A minibinder against a fungal cyanovirin-N domain protein

Our target was a cyanovirin-N domain-containing protein from Agaricomycetes fungi, possibly just one domain of it. The binding site lay across several beta strands and their adjoining loops, and the binder was a helical protein of 67 residues.

Target sequence: MSPNSFLLKLSTLALLTTCTIASPTTAEVQFDEVIPGPGLPTLASLGLTSADLHKPIPRATLATLTEVDPFMRKRWNNECQTWGLTSYINAVACYNYLNSLGSQDCGVDTNIIFCAVGSTYIGGSNVGGIPHTSSACVDVATGALWILNNCNIAGALVQGDAAAYGNGNLVVSIEAY

Starting binder: MLSKEERKKERRKENRELALSLKKEIRESGDPQASFSFFQDAKLLIRNDNDEKFFKLYDKYWEKFKQ

Co-folded model of the target and the binder:
């Protein structure tokens, strides 16, 4: 099962090609654009690029998931799904966007897309039987974080629904577009 | 031949397939917000085994977005 020695010499040329591709000529093309939902701040207005949002979730933030949300247990049963799986990495970028918005209002009449990245979206749905529900976008992001941590497949694919932190009327969804 | 529980599981599977197909068609028609809205409402109704409301929802969106 051994390739001939000619192929081994091509591996040296491949290293040179890798170095050239690693140069910053097209580096930003590797990240899908983060598209805010309607009415939410543009990345430019926040001083952010899509590349800034394509970063791993800090370990300290992951540690906050040990906290039990009593509203989630009483009003909405979070659920993982597998019939609309999407990119975990792109979903993390949308999580980072929503988390960066802090107290920005993330409101929902019926259903709304909060963020899209490639073929991934994070959205919200009003399940409260009321005309409107809203949460701080950081609380929406916390619902998304539950999905990211509990519903991922090998850190590659993810789909699920989870209530926004402290608001059982607003269900956060991560899934394929 | 199928038990009541087996018929529910088959119905749920069929409804998921219908929902995925219509979601794709609405998105391809250029209305991703309507696609998202349909799919979230459909997921909830399928989760609750509410076939009657699921087919009403499906027919409403189908009439609006199918040729």
């Amino acid at each position: 099962m051994s390739p001939n020695s000619f192929l081994l010499k091509l591996s040296t040329l491949a290293l040179l090609t890798t170095c050239t591709i690693a140069s910053p000529t097209t580096a930003e093309v590797q990240f899908d654009e983060v598209i805010p939902g309607p009415g939410l701040p543009t990345l430019a207005s926040l001083g952010l690029t899509s590349a800034d949002l394509h970063k791993p979730i800090p370990r300290a933030t992951l540690a906050t998931l040990t906290e039990v949300d009593p509203f989630m247990r009483k009003r909405w049963n979070n659920e993982c799904q597998t019939w609309g799986l999407t990119s975990y990495i792109n979903a993390v970028a949308c999580y980072n966007y929503l988390n960066s918005l802090g107290s920005q209002d993330c409101g929902v009449d019926t259903n709304i897309i909060f963020c899209a990245v490639g073929s991934t979206y994070i959205g919200g749905s009003n399940v409260g039987g009321i005309p409107h529900t809203s949460s701080a976008c950081v609380d929406v992001a916390t619902g998304a974080l539950w999905i990211l941590n509990n519903c991922n497949i090998a850190g590659a694919l993810v789909q699920g629904d989870a209530a926004a932190y402290g608001n059982g009327n607003l269900v956060v969804s991560i899934e394929a577009y | 031949m199928l038990s009541k529980e087996e018929r529910k599981k088959e119905r749920r599977k069929e409804n998921r397939e219908l929902a995925l197909s219509l979601k794709k068609e609405i998105r391809e028609s250029g209305d991703p917000q309507a696609s998202f809205s349909f799919f979230q409402d459909a997921k909830l109704l399928i989760r609750n085994d509410n076939d009657e409301k699921f087919f009403k929802l499906y027919d409403k969106y189908w009439e609006k977005f199918k040729q």

Let us get our bearings. The target's strands presented polar residues, including N111, S125 and S173, the acids E79, D161 and E175, and a patch around I113, Y121, G123 and G124. Its loops added W76, W83, V127 and Y177. The binder's second helix ran along this surface, with the first helix alongside. Throughout, residues numbered up to 67 are the binder's, and higher numbers are the target's.

Every structure and outcome here was computed, and none was measured in a laboratory. Each variant was compared with the best design so far, which I will call the parent, and its substitutions were kept only if it came out ahead.

1. We began with Q40N+W62Y. The binder's Q40, in the second helix, rested against target N111 and hydrogen-bonded to S173 and E175, while W62, in the third helix, had no lasting contact. Neither parent nor variant emerged as the better predicted binder. N40 kept both hydrogen bonds, suggesting that a shorter amide could do much the same job. The packing against N111 and binder K23's salt bridge to E175 were lost without an evident net cost.

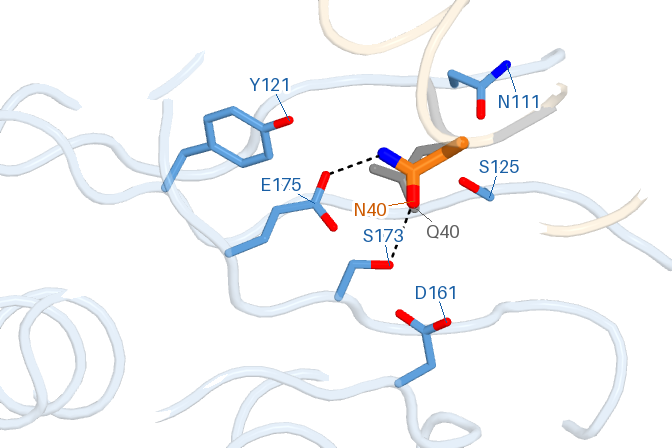
Q40N near target N111, S173 and E175, with the old side chain gray, the new one orange and the target's residues blue. Each close-up shows one of several predicted models, with close polar atoms joined by dashes; some don't hold up in repeat predictions, and the text doesn't count them.

2. Next came N48D, which put an acid in place of a second-helix amide that made no regular contact with the target. The change was predicted to be about neutral for binding. D48 found no partner on the target either, and the starting design remained the parent.

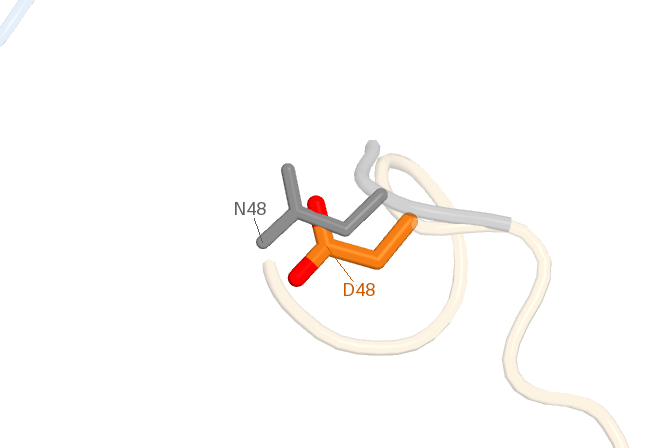
N48D, with no target residue close enough to be drawn.

3. S37N+R47K altered two positions in the second helix. S37 lay against target N111, while R47 leaned on W76, hydrogen-bonded to the N77 backbone and formed a salt bridge with E79. The prediction flagged a possible large loss of affinity. K47 kept only the salt bridge, N37 merely grazed N111, and binder K23 lost its bridge to E175. Asparagine may have fitted poorly where a small serine had sat, but this pair alone could not apportion the loss.

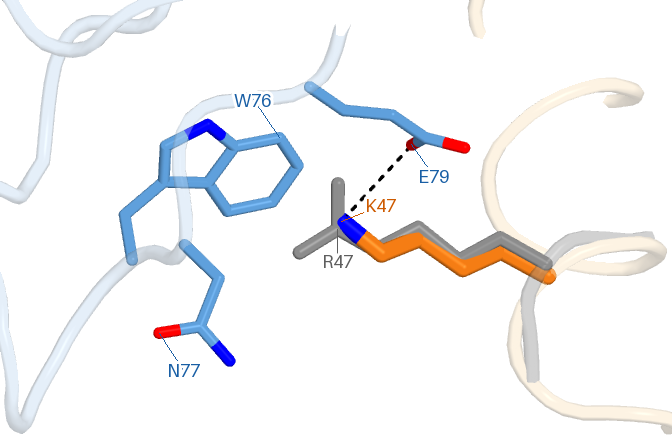
R47K beside target W76, N77 and E79.

4. Q40H+D41R replaced two neighbors: Q40, with its hydrogen bonds to target S173 and E175, and D41, which hydrogen-bonded to N111. Of the two designs, the parent was by far the better predicted binder. H40 turned to S125, R41 made no sustained contact, and binder Q33 lost its bond to the N111 backbone while settling against I113. The likely cost was a disrupted polar network, although neither substitution was tested alone.

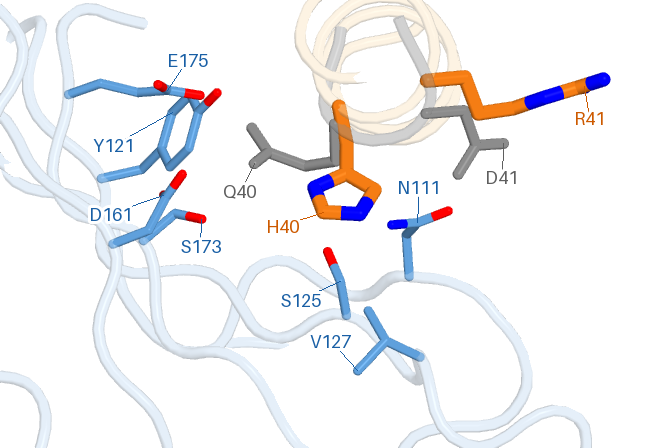
Q40H+D41R among target residues including N111, S125, S173 and E175.

5. In L20I+Q33I, the first-helix L20 had been resting on target W83, and the second-helix Q33 had been hydrogen-bonding to the backbone of N111 and I113. The change hurt predicted binding badly. I20 still met W83, but I33 only brushed I113, and binder K23's salt bridge disappeared. An isoleucine side chain cannot form hydrogen bonds, which makes position 33 a plausible cause without clearing position 20.

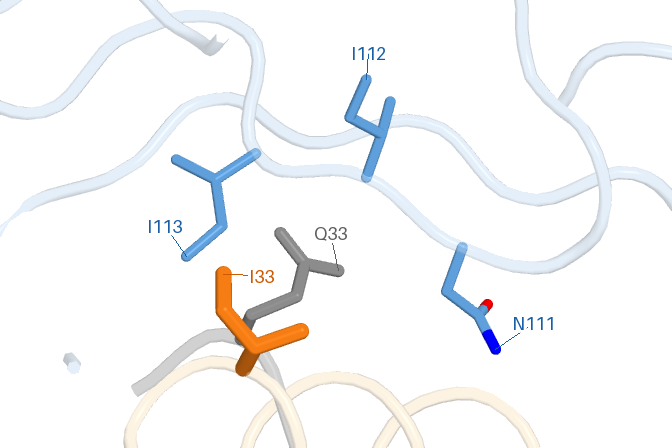
Q33I beside target N111, I112 and I113.

6. Q40E+R47K changed the amide that bonded to target S173 and E175, together with the arginine that reached W76, N77 and E79. The calculation pointed to little or no change in affinity. E40 kept the S173 bond despite sitting near the like charges of D161 and E175, and K47 again held only E79. Binder K23 traded its E175 bridge for a hydrogen bond to Y121. The contacts did not explain this tolerance, but it suggested that R47K was not the sole trouble in variant 3.

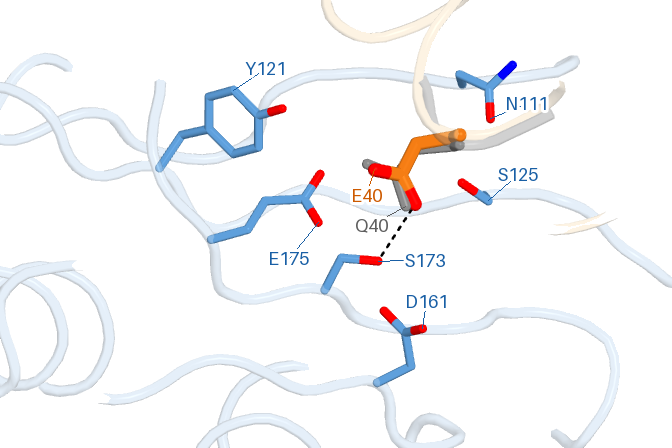
Q40E near target D161, S173 and E175.

7. L20F+K23E took us to the first helix, where L20 touched target W83, and K23 paired with E175 and hydrogen-bonded to the A176 backbone. Between parent and variant, predicted binding strongly favored the parent. F20 stayed on W83, E23 scarcely reached A176 and Y177, and binder Q33 lost its bond to I113. Earlier variants had shed the K23 salt bridge harmlessly, so placing an acid near E175 or losing the backbone bonds may have mattered more. The bulkier F20 could also have contributed.

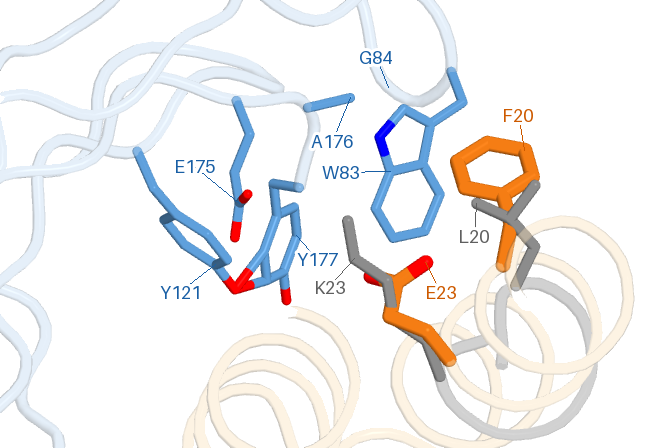
L20F+K23E with target W83, E175, A176 and Y177.

8. E17K reversed the charge of a first-helix residue that had no stable contact with the target. In the model, this left binding essentially unchanged. K17 also stayed clear of the interface, so its charge probably had little to act on.

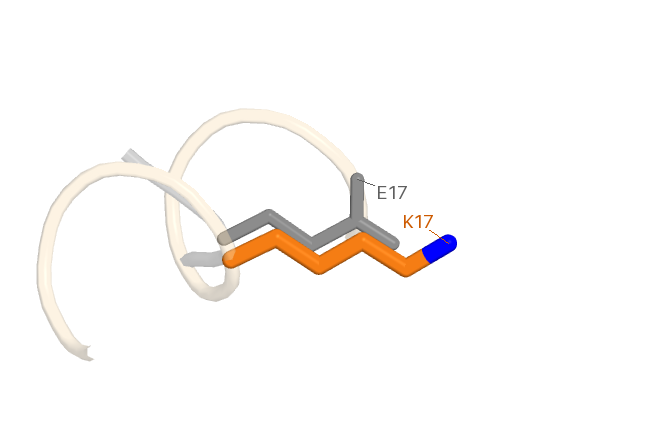
E17K, with no target residue near enough to appear.

9. L44V shortened a hydrophobic side chain in the second helix that lay against target W76. The prediction signaled a possible loss of affinity. V44 no longer held any consistent contact with the target. Valine is a carbon shorter than leucine and branches closer to the backbone, so it probably could not reach the tryptophan.

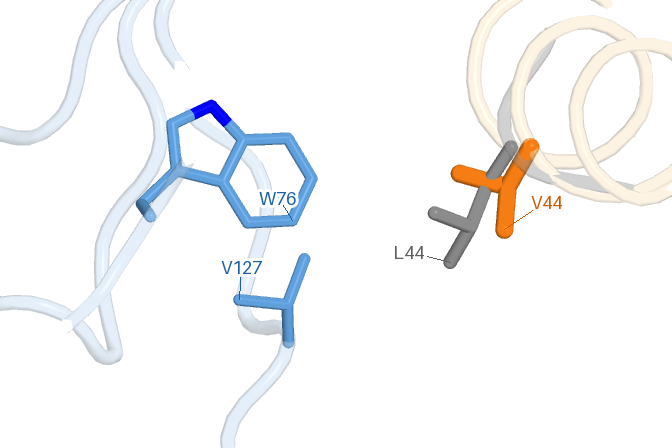
L44V near target W76 and V127.

10. F36W enlarged the second-helix ring that covered target N111, I112, I113, Y121, G123 and G124. Neither design had a clear edge in predicted binding. W36 covered most of that patch, extended to S173 and E175, and hydrogen-bonded to the I112 backbone. Binder S37 gained a backbone hydrogen bond with N111, while Q33 lost its bond to I113. The patch apparently accepted either ring, with gains and losses roughly balancing.

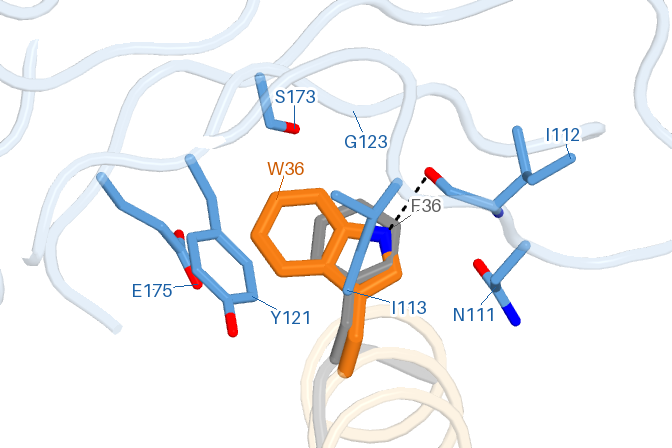
F36W against target residues including I112, I113, Y121 and G123.

11. S3T added a methyl group in the loop at the binder's amino terminus, where serine made no persistent target contact. The substitution had no appreciable effect on computed binding. T3 did not engage the target either, as one might expect of a conservative change outside the interface.

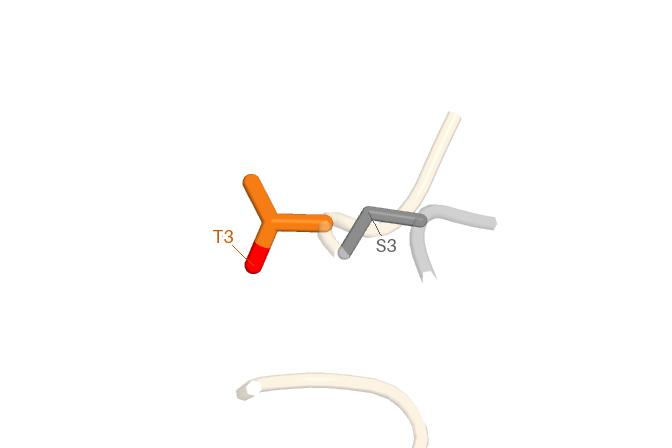
S3T, with no target residue within drawing range.

12. Q40Y+I46R replaced the glutamine bonded to target S173 and E175, and a second-helix isoleucine that only skimmed W83. The model warned of a possible steep drop in affinity. It could not place this binder reliably, so there were no new contacts to interpret. Tyrosine may have been too bulky for position 40, but I46R could also have been responsible.

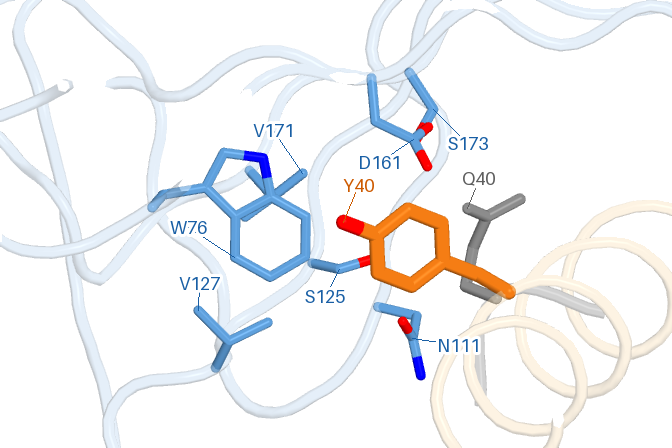
Q40Y, with the variant laid onto the parent's pose, near target S125, D161, V171 and S173.

13. R16G+D41F changed the first-helix arginine lying on target W83 and the aspartate bonded to N111. The better predicted binder was the parent, by a wide margin. G16 hardly touched W83, F41 settled on T110, and binder Q33 lost both backbone bonds. New contacts from binder L20 to G84 and from K23 to Y121 did not compensate. Glycine may have loosened the helix, and removing D41 may have unsettled the region around N111, as in variant 4.

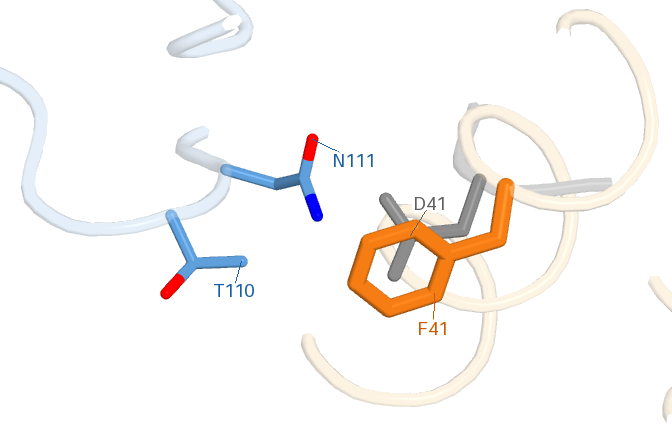
D41F beside target T110 and N111.

14. Q40N+L44F shortened the amide facing target S173 and E175 and put a ring in place of the leucine on W76. The change helped predicted binding, and this variant became the parent. F44 kept W76 and also reached S125, V127 and V171, while N40 retained both hydrogen bonds and binder K23 lost its salt bridge. Since Q40N had brought no gain in variant 1, and a smaller residue at 44 had hurt, better filling by phenylalanine was a reasonable inference. L44F was never tried alone, however, so the credit belonged to the pair.

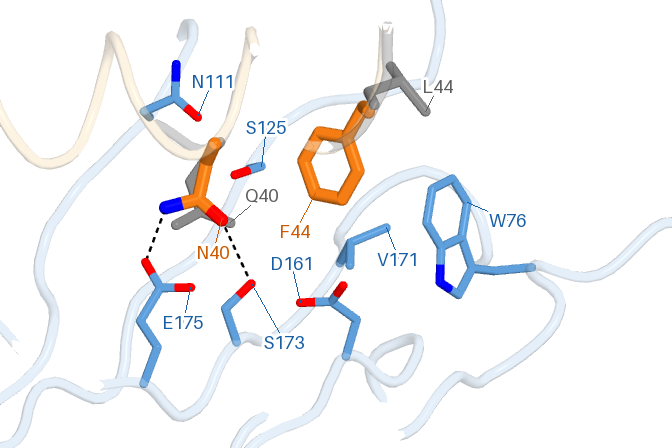
Q40N+L44F with target W76, S125, V171, S173 and E175.

15. On this new parent, K43N replaced a second-helix lysine that lay on target W83, hydrogen-bonded to S173 and formed salt bridges with D161 and E175. The prediction flagged a possible large fall in affinity. N43 kept only the W83 contact. Binder R47 picked up a bridge to D161, and K23 came against Y177, without rescuing the variant. The two target acids apparently favored a long, positively charged partner here, and K43 stayed.

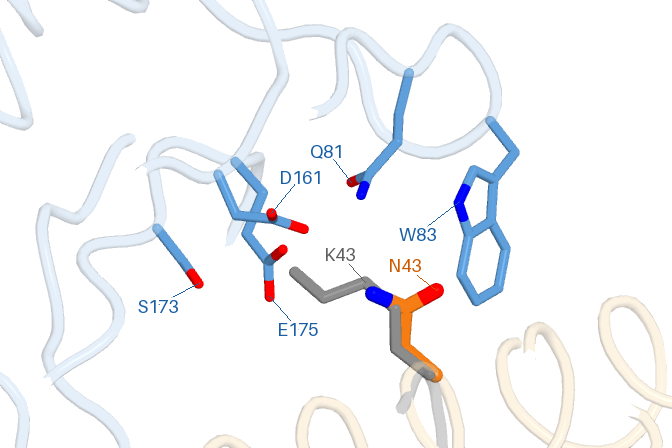
K43N near target W83, D161, S173 and E175.

16. N48D was then made on the parent carrying Q40N+L44F, where N48 still had no regular target contact. Of the two, the variant was the better predicted binder, and it became the parent. D48 did not engage the target, although binder K43 gained packing against Q81. The contacts did not really explain the gain. Recall that this substitution had been neutral in variant 2, so its effect seemed to depend on the surrounding sequence.

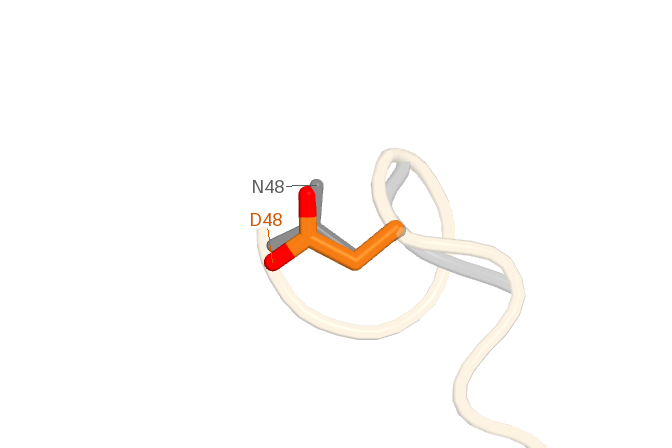
N48D, with no target residue close enough to show.

17. S35N lengthened a second-helix serine that had no settled contact with the target. The change improved predicted binding and was kept. N35 now lay against target Y177, and binder R27 gained a backbone hydrogen bond with the same residue. Binder P32 reached Y121 and F36 reached S173, while N40 gave up its bond to E175. The longer side chain probably helped seat the binder around the target's terminal tyrosine.

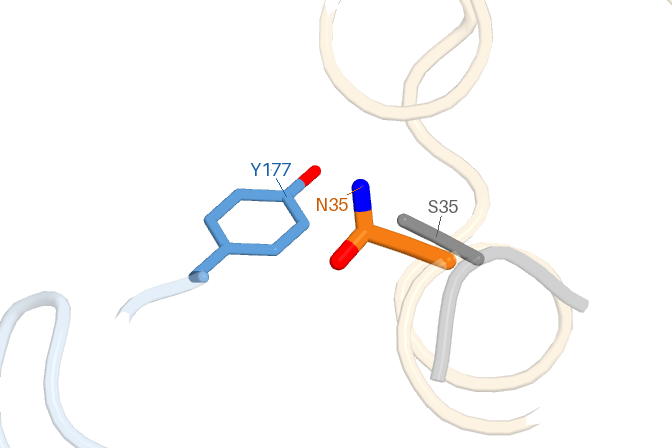
S35N beside target Y177.

The best design overall therefore carried S35N+Q40N+L44F+N48D. It was predicted to bind far better than the starting design, and its interface was modelled with confidence.

Final binder: MLSKEERKKERRKENRELALSLKKEIRESGDPQANFSFFNDAKFLIRDDNDEKFFKLYDKYWEKFKQ

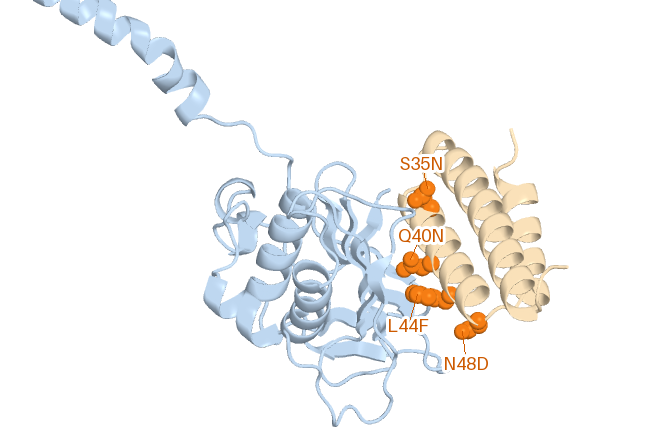
The whole final complex, with the target pale blue, the binder pale orange and the side chains that differ from the start as orange spheres.

So what did this target want from a binder? The predictions favored a second helix carrying most of the interface, with an aromatic ring at 36 over the target's Y121 and G123 patch, lysine at 43 against D161 and E175, and phenylalanine at 44 spanning W76, V127 and V171. Between them, position 40 suited a modest polar side chain able to hydrogen-bond to S173, with asparagine in the best design. Asparagine at 35 helped beside Y177, as did aspartate at 48 once Q40N+L44F was present.

Around that core, the favored designs kept binder Q33, S37 and D41 at target N111, R16 and L20 on W83, K23 by A176, and a positive charge at 47 facing E79, although these positions were only changed in pairs. The predictions argued most directly against shrinking position 44 or swapping the lysine at 43 for a short neutral residue. More tentatively, they disfavored rings at 40, bulky replacements at 41, a hydrophobic residue at 33, a larger one at 37, an acid at 23 and glycine at 16.